User: A loop tyrosine is the lone aromatic residue in an aspartate-rich site on this target, a flavin reductase family protein from Aliiroseovarius. How does a nanobody meet that site?

Target: MFYEPKNGHGLPHNPFNALIVPRPIAWISTRGSDGSDNLAPYSFFNGAAYEPPQVMFASTSGKGDRKLGKDTLDNINANGVFCIHMVGDTLTDAMNLTSGSYPRDVDEIALADLERVECNTIAAARLPAAPAALECKLTRITRLPGDENLVCFGEVTGIHLHDDCMVDGMFDITLARPLARLGYRDYTVVTDKFTLNRPGE

Starting nanobody: DVQLQASGGGSVQAGGSLRLSCVASQNIVDEYVMGWYRQVPGSQRERVALIYEEMLHYAGSVEGRFTISRDNAKNSIYLQMNNLKPEDSAVYYCRALRSKVYWGQGTQVTVSS

Co-folded model of the target and the binder:
Amino acid sequence: MFYEPKNGHGLPHNPFNALIVPRPIAWISTRGSDGSDNLAPYSFFNGAAYEPPQVMFASTSGKGDRKLGKDTLDNINANGVFCIHMVGDTLTDAMNLTSGSYPRDVDEIALADLERVECNTIAAARLPAAPAALECKLTRITRLPGDENLVCFGEVTGIHLHDDCMVDGMFDITLARPLARLGYRDYTVVTDKFTLNRPGE
Amino acid sequence: DVQLQASGGGSVQAGGSLRLSCVASQNIVDEYVMGWYRQVPGSQRERVALIYEEMLHYAGSVEGRFTISRDNAKNSIYLQMNNLKPEDSAVYYCRALRSKVYWGQGTQVTVSS
């Protein structure tokens, strides 16, 4: 079938996000001016540059989901820092719980019964249970066309690699077993990998 | 200073049912994230069920067997436990979460095979 997005898809559910898969998940902790911690997952997330290492994530939610993205971006606008966590498969239940809509003063790290420690380079919480974490400083927020479409960019200032995921000096993604978002309400876990050599290498 | 009083524990044979109650000293059950936790001696507390507005959340081990509910007029939450198994034996605690965390005293559930 074919459709133009401006004319609608004519299906029970919008297939757009089902085509942009598998999406990495940024499980982002932030801290308010009052010292309160926030934790929420984002699947519009990717690397943006290599040197210096930079990332991007988007908040594209409507009014119901705006509360989740608003708390995160309000904190980032106030103090310019955030920590991104990889979601190992054993953290699936905790991650899904933090995706709910709660009053701003609910501590999602406590809600999900997670341990926390302080980040090394930024004033934010880190989840030691995560297979990896990226400590980030805000570089810009870009507004995209439409209603409440914001892209947050950050420079990575600290990288945490859980020792249990290291094999011969390499981070083994198959030991980390991260969740990735698929379309609709579906997820997958990265359990396999294979290697390709570029031609002439 | 919120007080939570859990009750309704007891002994039951496998396959049986129990209903736990938790009464709050203040009218908070519609404003806080309310939940049930359980603890076996020598282990950490584990999350069993949560309720906030229309949100319901269950541990995988109890989903389909346990139901959390709320009665705002009575300042109470409940846990209906059906098809109980010996591995459900534990001390059950209620918790109220918002900016602070409040715990109730536990109530013992014992499921015999």
């Amino acid at each position: 079938m074919f459709y133009e997005p401006k004319n609608g898809h004519g299906l029970p559910h919008n297939p757009f996000n089902a085509l942009i898969v598998p999406r990495p998940i940024a499980w982002i902790s932030t801290r308010g001016s009052d010292g309160s911690d926030n934790l929420a997952p984002y699947s519009f997330f990717n690397g943006a540059a290599y040197e210096p290492p930079q990332v991007m994530f988007a908040s594209t939610s409507g009014k119901g989901d705006r509360k989740l993205g608003k708390d995160t971006l309000d904190n980032i606008n106030a103090n310019g820092v955030f920590c991104i966590h990889m979601v190992g498969d054993t953290l699936t239940d905790a991650m899904n719980l933090t995706s709910g809509s709660y009053p701003r003063d609910v501590d999602e790290i406590a809600l999900a019964d997670l341990e926390r420690v302080e980040c090394n380079t930024i004033a934010a919480a880190r989840l030691p249970a995560a297979p990896a974490a990226l400590e980030c400083k805000l570089t810009r927020i870009t507004r995209l066309p439409g209603d409440e479409n914001l892209v947050c960019f950050g420079e990575v200032t600290g990288i945490h690699l859980h020792d249990d995921c290291m094999v011969d000096g390499m981070f083994d993604i198959t030991l980390a077993r991260p969740l990735a978002r698929l379309g609709y309400r579906d997820y997958t876990v990265v359990t396999d990998k294979f290697t390709l050599n570029r031609p002439g290498e | 200073d919120v007080q939570l009083q859990a009750s309704g524990g007891g002994s039951v044979q496998a396959g049986g049912s129990l209903r736990l109650s938790c009464v709050a000293s203040q009218n908070i059950v519609d404003e806080y994230v309310m939940g049930w936790y359980r603890q076996v001696p020598g282990s950490q507390r584990e999350r069993v069920a949560l309720i906030y507005e229309e949100m319901l959340h269950y541990a995988g081990s109890v989903e389909g067997r346990f139901t959390i509910s709320r009665d705002n007029a009575k300042n109470s939450i409940y846990l209906q436990m059906n098809n109980l198994k010996p591995e459900d034996s534990a001390v059950y605690y209620c918790r109220a979460l918002r900016s602070k965390v409040y715990w109730g005293q536990g109530t013992q559930v014992t499921v015999s095979s």

Expert: Every structure and effect here is computed by a predictive model, not measured. That tyrosine, the target's Tyr102, lies against the binder's Tyr52 and Met55. Binder Tyr37, Arg47 and Arg95 gather around target Asp113, while binder Arg47 and His57 reach target Asp93. Both chains have a Leu97. Each variant is built on the template, meaning the best design so far.

User: In CDR3, Arg98 rests on target Pro103 and forms a salt bridge with Asp105, which the binder's Ser99 grazes. True or false: the Arg98Ala, Ser99Gly variant binds less tightly than the template.

Expert: True, it is predicted to bind less tightly, so the template stays. Both new residues only brush the target. The lost salt bridge is a likely cause, though glycine may also loosen the loop.

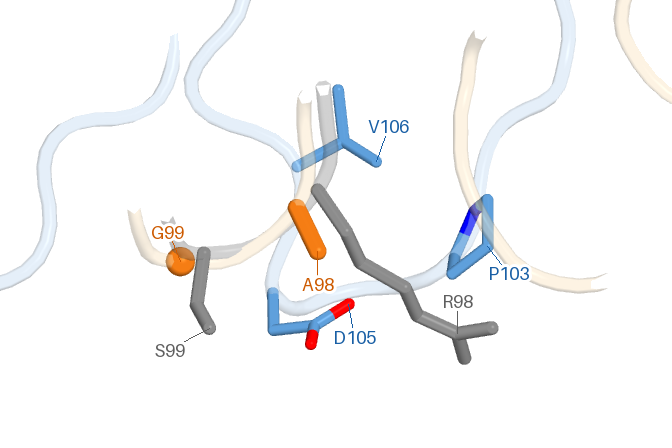
Arg98Ala and Ser99Gly near target Pro103, Asp105 and Val106, with old side chains gray, new ones orange and target residues blue. These views use one predicted model apiece and draw its polar contacts as dashes; some don't hold up in repeat predictions, and the text doesn't count them.

User: Tyr52Trp changes a CDR2 ring lying on target Tyr102 and Pro103, and Arg98Asn replaces the partner of target Asp105. Which binds more tightly, variant or template?

Expert: The template, by prediction. Trp52 keeps the packing and hydrogen-bonds to the backbone of target Ser101, while Asn98 makes a backbone hydrogen bond with target Asp107. These may not repay the missing salt bridge.

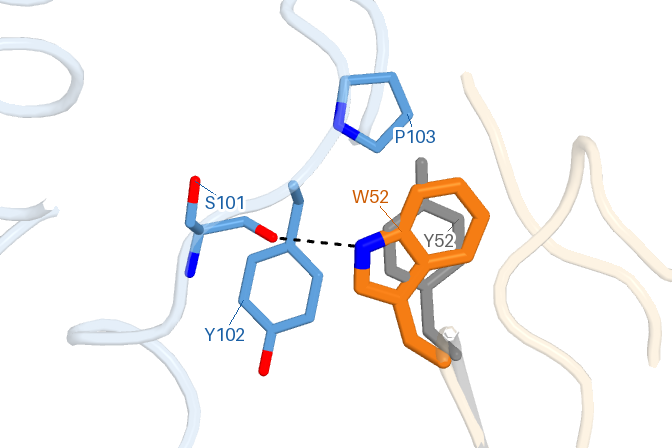
Tyr52Trp beside target Ser101, Tyr102 and Pro103.

User: CDR2's Leu50 and His57 both touch target Leu97, and the histidine hydrogen-bonds to target Asp93. Should Leu50Phe with His57Ile go into affinity maturation?

Expert: No; the pair seems to undermine predicted binding. Both still touch target Leu97, and Phe50 adds target Leu111. However, Asp93 loses both its hydrogen bond and its salt bridge to binder Arg47, which plausibly outweighs the extra packing.

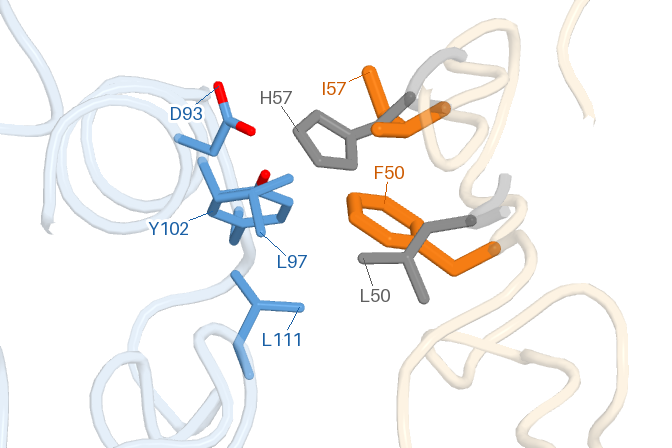
Leu50Phe and His57Ile with target Asp93, Leu97, Tyr102 and Leu111.

User: CDR3's Arg95 and Arg98 pair with target Asp113 and Asp105, respectively. If Arg95Thr and Arg98Ser were the only differences from the template, would binding remain the same?

Expert: No, it is predicted to fall sharply. The model cannot place this nanobody reliably, so there are no new contacts to read. Removing two positive charges facing an acidic surface is the probable cause.

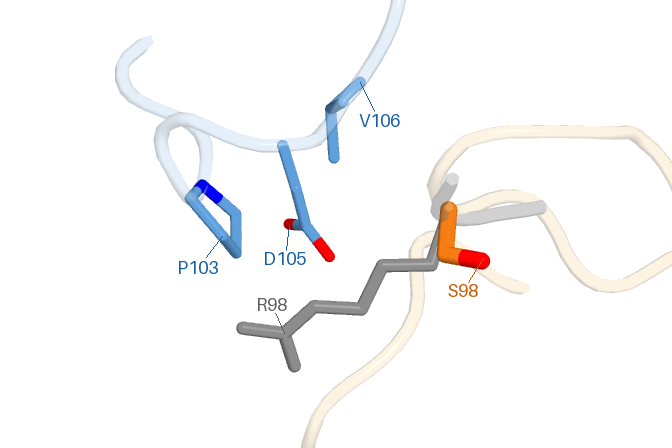
Arg98Ser with target Pro103, Asp105 and Val106.

User: The binder's Leu97, in CDR3, sits against target Ala110 and Leu111, and its Tyr52 against target Tyr102 and Pro103. Might a Tyr52Trp, Leu97Asp variant bind more poorly?

Expert: Yes, much poorer binding is expected. Trp52 makes the same contacts as in its earlier variant, but Asp97 hardly reaches target Val106 and Leu111, and binder Tyr37 lets go of target Asp113. A carboxylate probably suits this nonpolar patch badly, especially with target aspartates nearby.

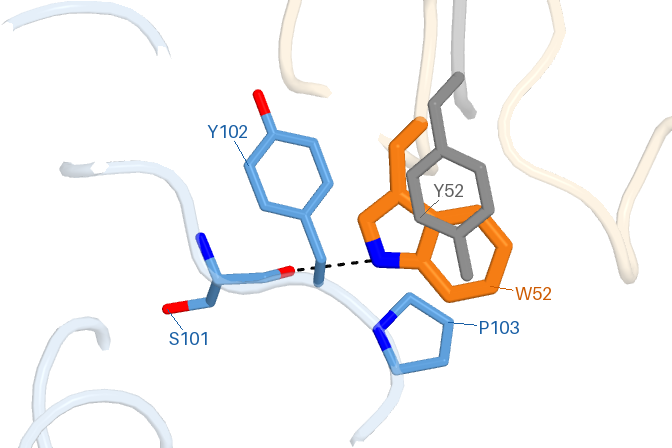
Tyr52Trp near target Ser101, Tyr102 and Pro103.

User: Arg95Ser and Arg98Tyr replace the arginines paired with target Asp113 and Asp105. Are they likely to harm binding?

Expert: Yes, they are predicted to be very harmful. Again no trustworthy bound arrangement emerges, which suggests that an aromatic ring cannot make up for two lost salt bridges.

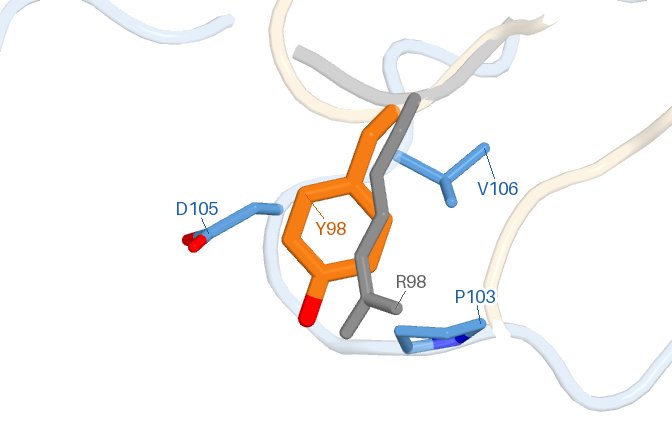
Arg98Tyr with target Pro103, Asp105 and Val106.

User: Leu50Tyr alters a contact with target Leu97, and Arg98Tyr those with target Pro103 and Asp105. True or false: this variant binds less tightly than the template.

Expert: True, far less tightly in the model. Yet Tyr50 adds a hydrogen bond to target Tyr102, and Tyr98 lies along target Pro103, Asp105 and Val106. The lost charge may matter, or position 50 may be crowded; the contacts alone don't explain so large a drop.

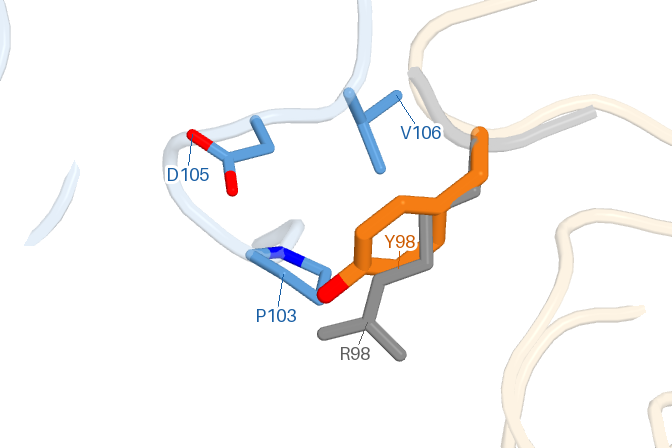
Arg98Tyr beside target Pro103, Asp105 and Val106.

User: CDR1's Val33 touches target Val106 and Leu111, while binder Ser99 skims target Asp105. Compare the Val33Leu, Ser99Arg variant with the template: which binds more tightly?

Expert: The template is predicted to. Leu33 trades target Val106 for Tyr102. Arg99 forms a salt bridge with target Asp34 and a backbone hydrogen bond with Asp105. Leucine may be too large here, but the two effects can't be separated.

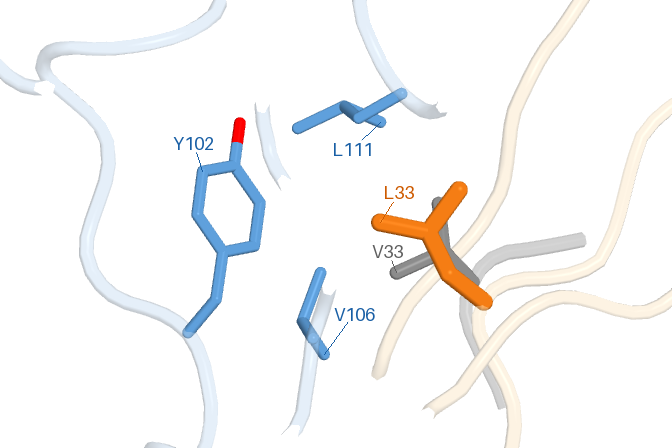
Val33Leu among target Tyr102, Val106 and Leu111.

User: CDR2's Met55 leans on target Tyr102, and CDR3's Val101 has no consistent contact. Should Met55Gln with Val101Met go into affinity maturation?

Expert: Yes; they seem to boost predicted binding, and both enter the template. Gln55 settles against target Gly100 and Ser101, hydrogen-bonding to the serine's backbone, while Met101 just reaches target Ala110. An amide plausibly suits this exposed loop backbone, although either mutation could contribute.

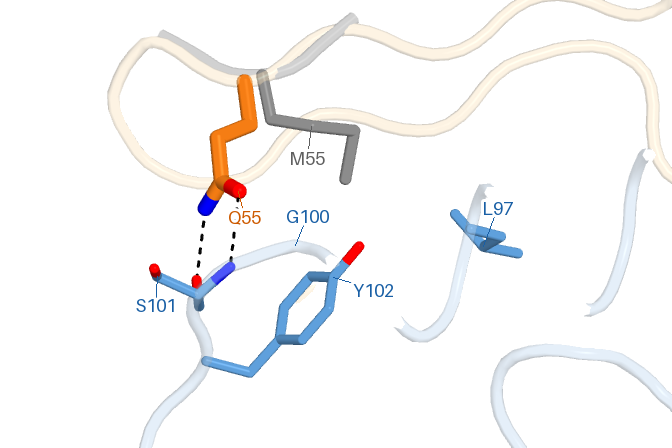
Met55Gln with target Leu97, Gly100, Ser101 and Tyr102.

User: In this template, Ser99 packs against target Asp105 and shares a backbone hydrogen bond with it, and Tyr52 still covers target Tyr102 and Pro103. With only Tyr52Pro and Ser99Asp changed, would binding remain the same?

Expert: No, a steep decrease is predicted, with no dependable placement on the target. Proline removes the aromatic surface and may distort CDR2, while the new aspartate could repel Asp105.

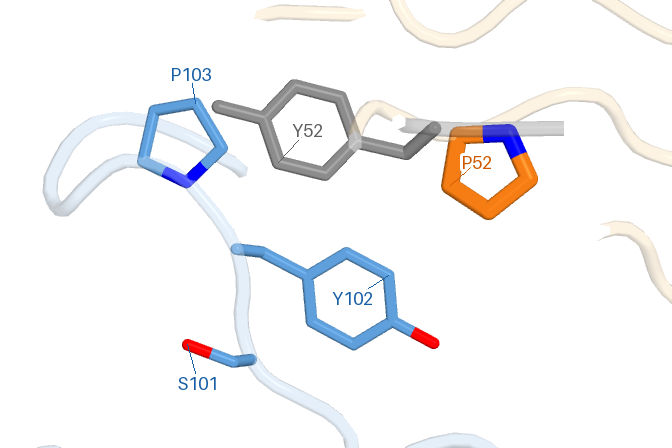
Tyr52Pro with target Ser101, Tyr102 and Pro103.

User: Tyr52Met replaces that same ring on target Tyr102 and Pro103, and His57Ile the hydrogen-bond partner of target Asp93. Might this variant bind more poorly?

Expert: Yes, far poorer binding is expected. Met52 keeps the same neighbors, but Ile57 holds only target Leu97. As in the earlier His57Ile variant, Asp93 also loses its salt bridge to binder Arg47, hinting that the histidine supports a small polar network.

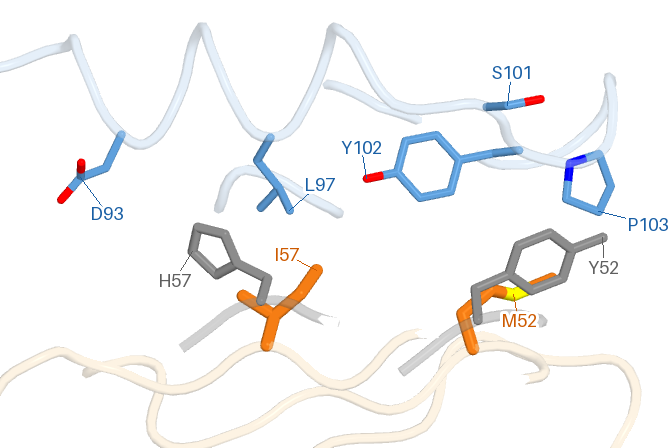
Tyr52Met and His57Ile near target Asp93, Leu97, Tyr102 and Pro103.

User: Val33 now touches target Tyr102, Val106 and Leu111, and Arg98 still pairs with target Asp105. Is Val33Gln with Arg98Asn likely to be harmful?

Expert: Yes, severely so in the prediction, which yields no reliable complex. A longer, polar side chain among hydrophobic neighbors probably compounds the loss of charge.

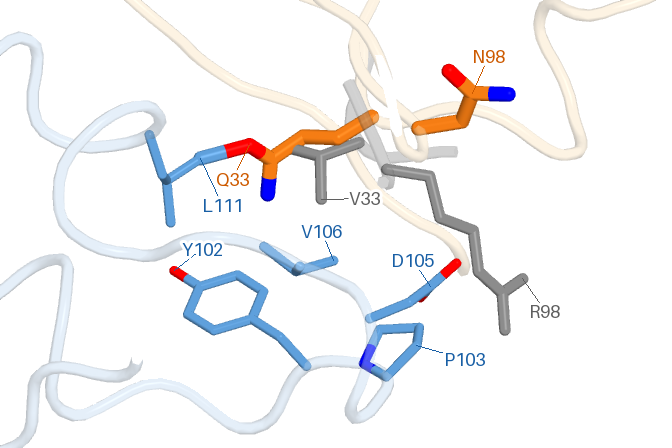
Val33Gln and Arg98Asn with target Tyr102, Pro103, Asp105, Val106 and Leu111.

User: Leu97Ser changes the binder's contact with target Ala110 and Leu111, and Arg98Lys its contact with target Pro103 and Asp105. True or false: this variant binds less tightly.

Expert: False; predicted binding is roughly equal, and the template is unchanged. Lys98 preserves the salt bridge, suggesting that charge matters more there than arginine's shape. Ser97 makes only glancing contact, perhaps offset as binder Leu50 and Arg95 pick up target Leu111.

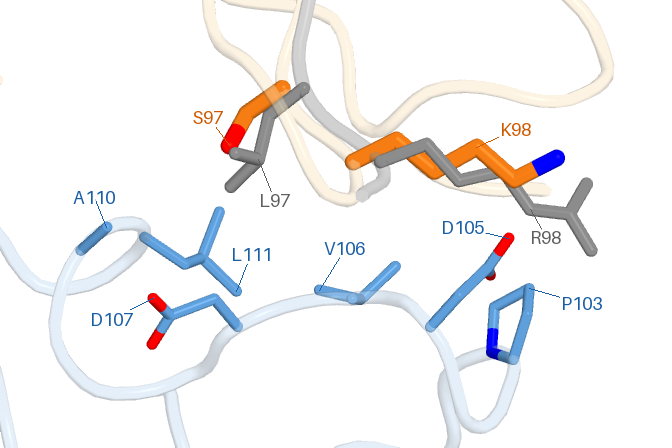
Arg98Lys and Leu97Ser near target Pro103, Asp105, Ala110 and Leu111.

User: Leu50 rests on target Leu97, and Arg98 on target Pro103 and Asp105. Should Leu50Glu with Arg98Leu go into affinity maturation?

Expert: No; they seem to undermine predicted binding badly. Both keep those neighbors, but the Asp105 salt bridge disappears, and target Asp113 loses its polar links to binder Tyr37, Arg47 and Arg95. Glutamate may compete for those arginines, besides placing a charge against a leucine.

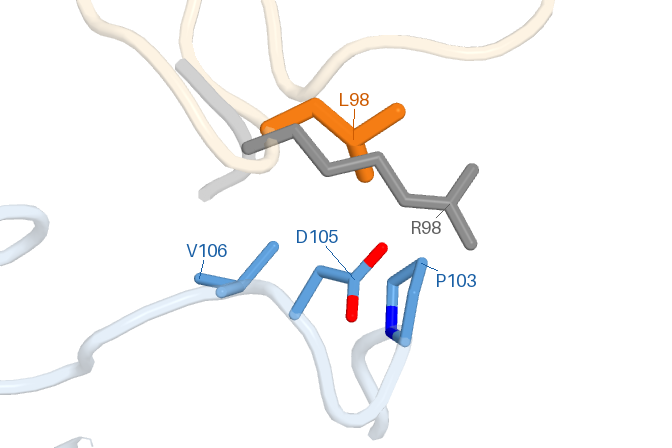
Arg98Leu beside target Pro103, Asp105 and Val106.

User: Binder Leu97 meets target Ala110 and Leu111, and binder Ser99 meets target Asp105. If Leu97Tyr and Ser99Arg were the only differences, would binding remain the same?

Expert: No, it is predicted to increase, and this variant becomes the template. Tyr97 spans target Val106, Ala110 and Leu111 and hydrogen-bonds to the backbone of Asp107. Arg99 lies against Asp105 without the serine's backbone bond. The ring probably fills the patch better, and the added charge may complement the acidic loop.

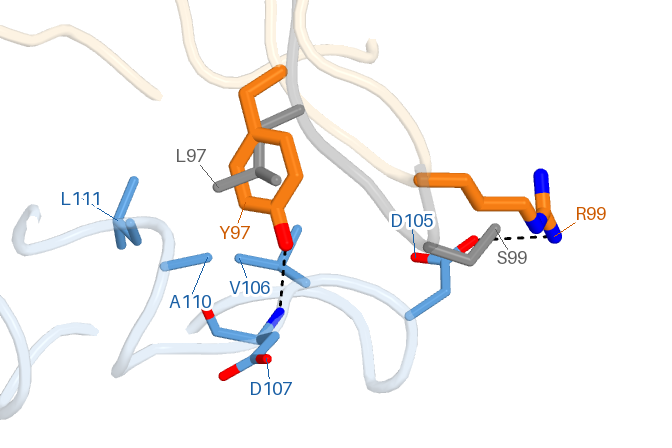
Leu97Tyr and Ser99Arg with target Asp105, Val106, Asp107, Ala110 and Leu111.

User: Val33Leu changes the residue between target Tyr102, Val106 and Leu111, and Arg99Asn the new contact with target Asp105. Might this variant bind more poorly?

Expert: Yes, poorer binding is expected. Leu33 keeps the same partners, but Asn99 makes no lasting contact, and binder Tyr97 slips off target Val106. Both Val33Leu variants fall behind, which fits a tight space without proving one.

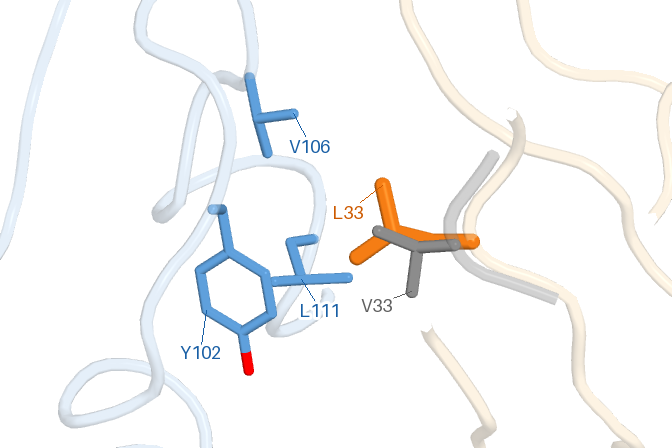
Val33Leu near target Tyr102, Val106 and Leu111.

User: Tyr97 covers target Val106, Ala110 and Leu111, while Arg98 pairs with target Asp105. Is Tyr97Arg with Arg98Gln likely to be harmful?

Expert: Yes, a large loss is predicted. Arg97 only skims Ala110 and Leu111, and Gln98 scarcely reaches Asp105. Shifting the positive charge one position along apparently replaces neither the ring's packing nor the salt bridge.

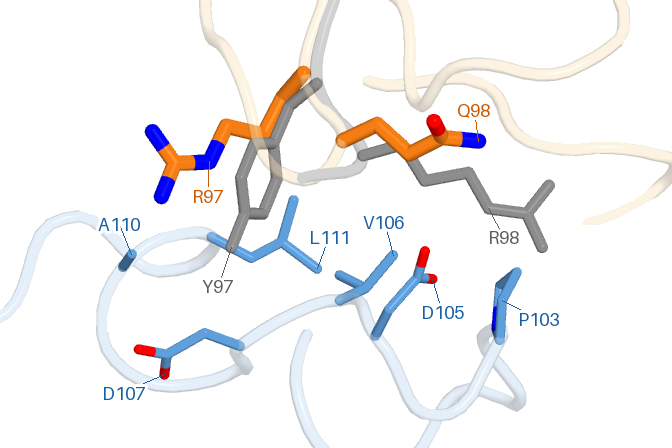
Tyr97Arg and Arg98Gln with target Asp105, Val106, Asp107, Ala110 and Leu111.

User: In CDR2, Leu50 now touches target Leu97 and Leu111, and Ala59 grazes target Asp93. True or false: the Leu50Met, Ala59Asn variant binds less tightly than the template.

Expert: False; it is predicted to bind more tightly, and both mutations are kept. Their own contacts are unchanged, but binder His57 gains target Asn96, and binder Tyr97 settles against target Asp107. Flexible methionine may let the surfaces fit better, though the contacts give no clear explanation.

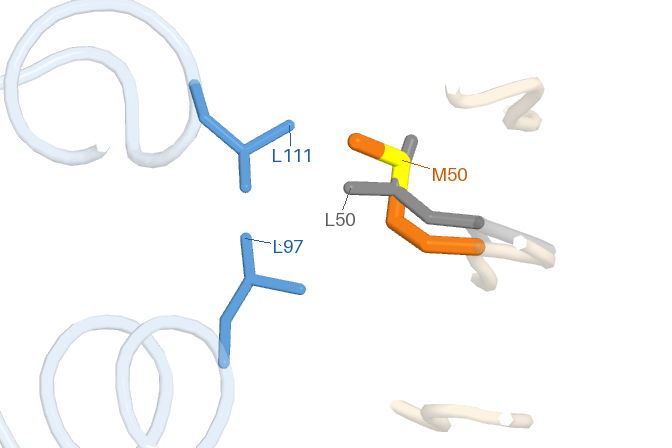
Leu50Met beside target Leu97 and Leu111.

User: Which design is best overall?

Expert: That variant, which carries Leu50Met, Met55Gln, Ala59Asn, Leu97Tyr, Ser99Arg and Val101Met. Its predicted binding is far better than the starting nanobody's, and its interface is modelled with confidence.

Final nanobody: DVQLQASGGGSVQAGGSLRLSCVASQNIVDEYVMGWYRQVPGSQRERVAMIYEEQLHYNGSVEGRFTISRDNAKNSIYLQMNNLKPEDSAVYYCRAYRRKMYWGQGTQVTVSS

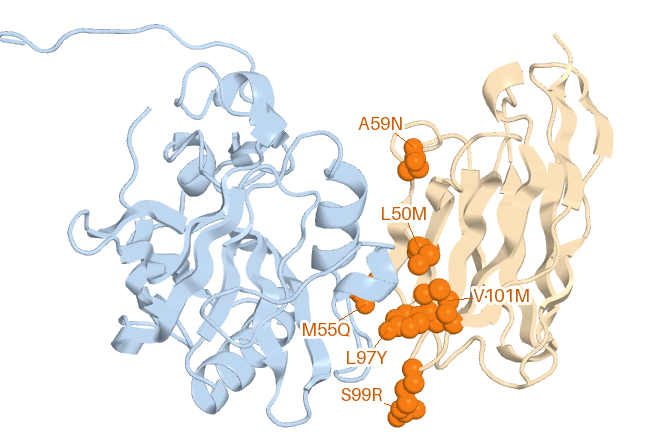
The whole final complex, with the target pale blue, the binder pale orange and side chains that differ from the start as orange spheres.

User: What does this target want from a binder?

Expert: The predictions favor positive and polar partners for its aspartates: binder Tyr37, Arg47 and Arg95 at target Asp113, binder Arg47 and His57 at target Asp93, and binder Arg98 and Arg99 at target Asp105. Lysine appears tolerable at 98.

Between these, they favor a compact valine at binder position 33, a flexible nonpolar chain at 50, and tyrosines at 52 and 97, the first on target Tyr102 and Pro103, the second across target Val106, Ala110 and Leu111. Glutamine at 55 supplies a hydrogen bond to the target's loop backbone.

They disfavor removing the positive charge at binder 95 or 98, acids at 50, 97 or 99, aromatic rings at 50, larger residues at 33, and the tested replacements for Tyr52 and His57. Because the mutations come in pairs, each single-position preference remains an inference.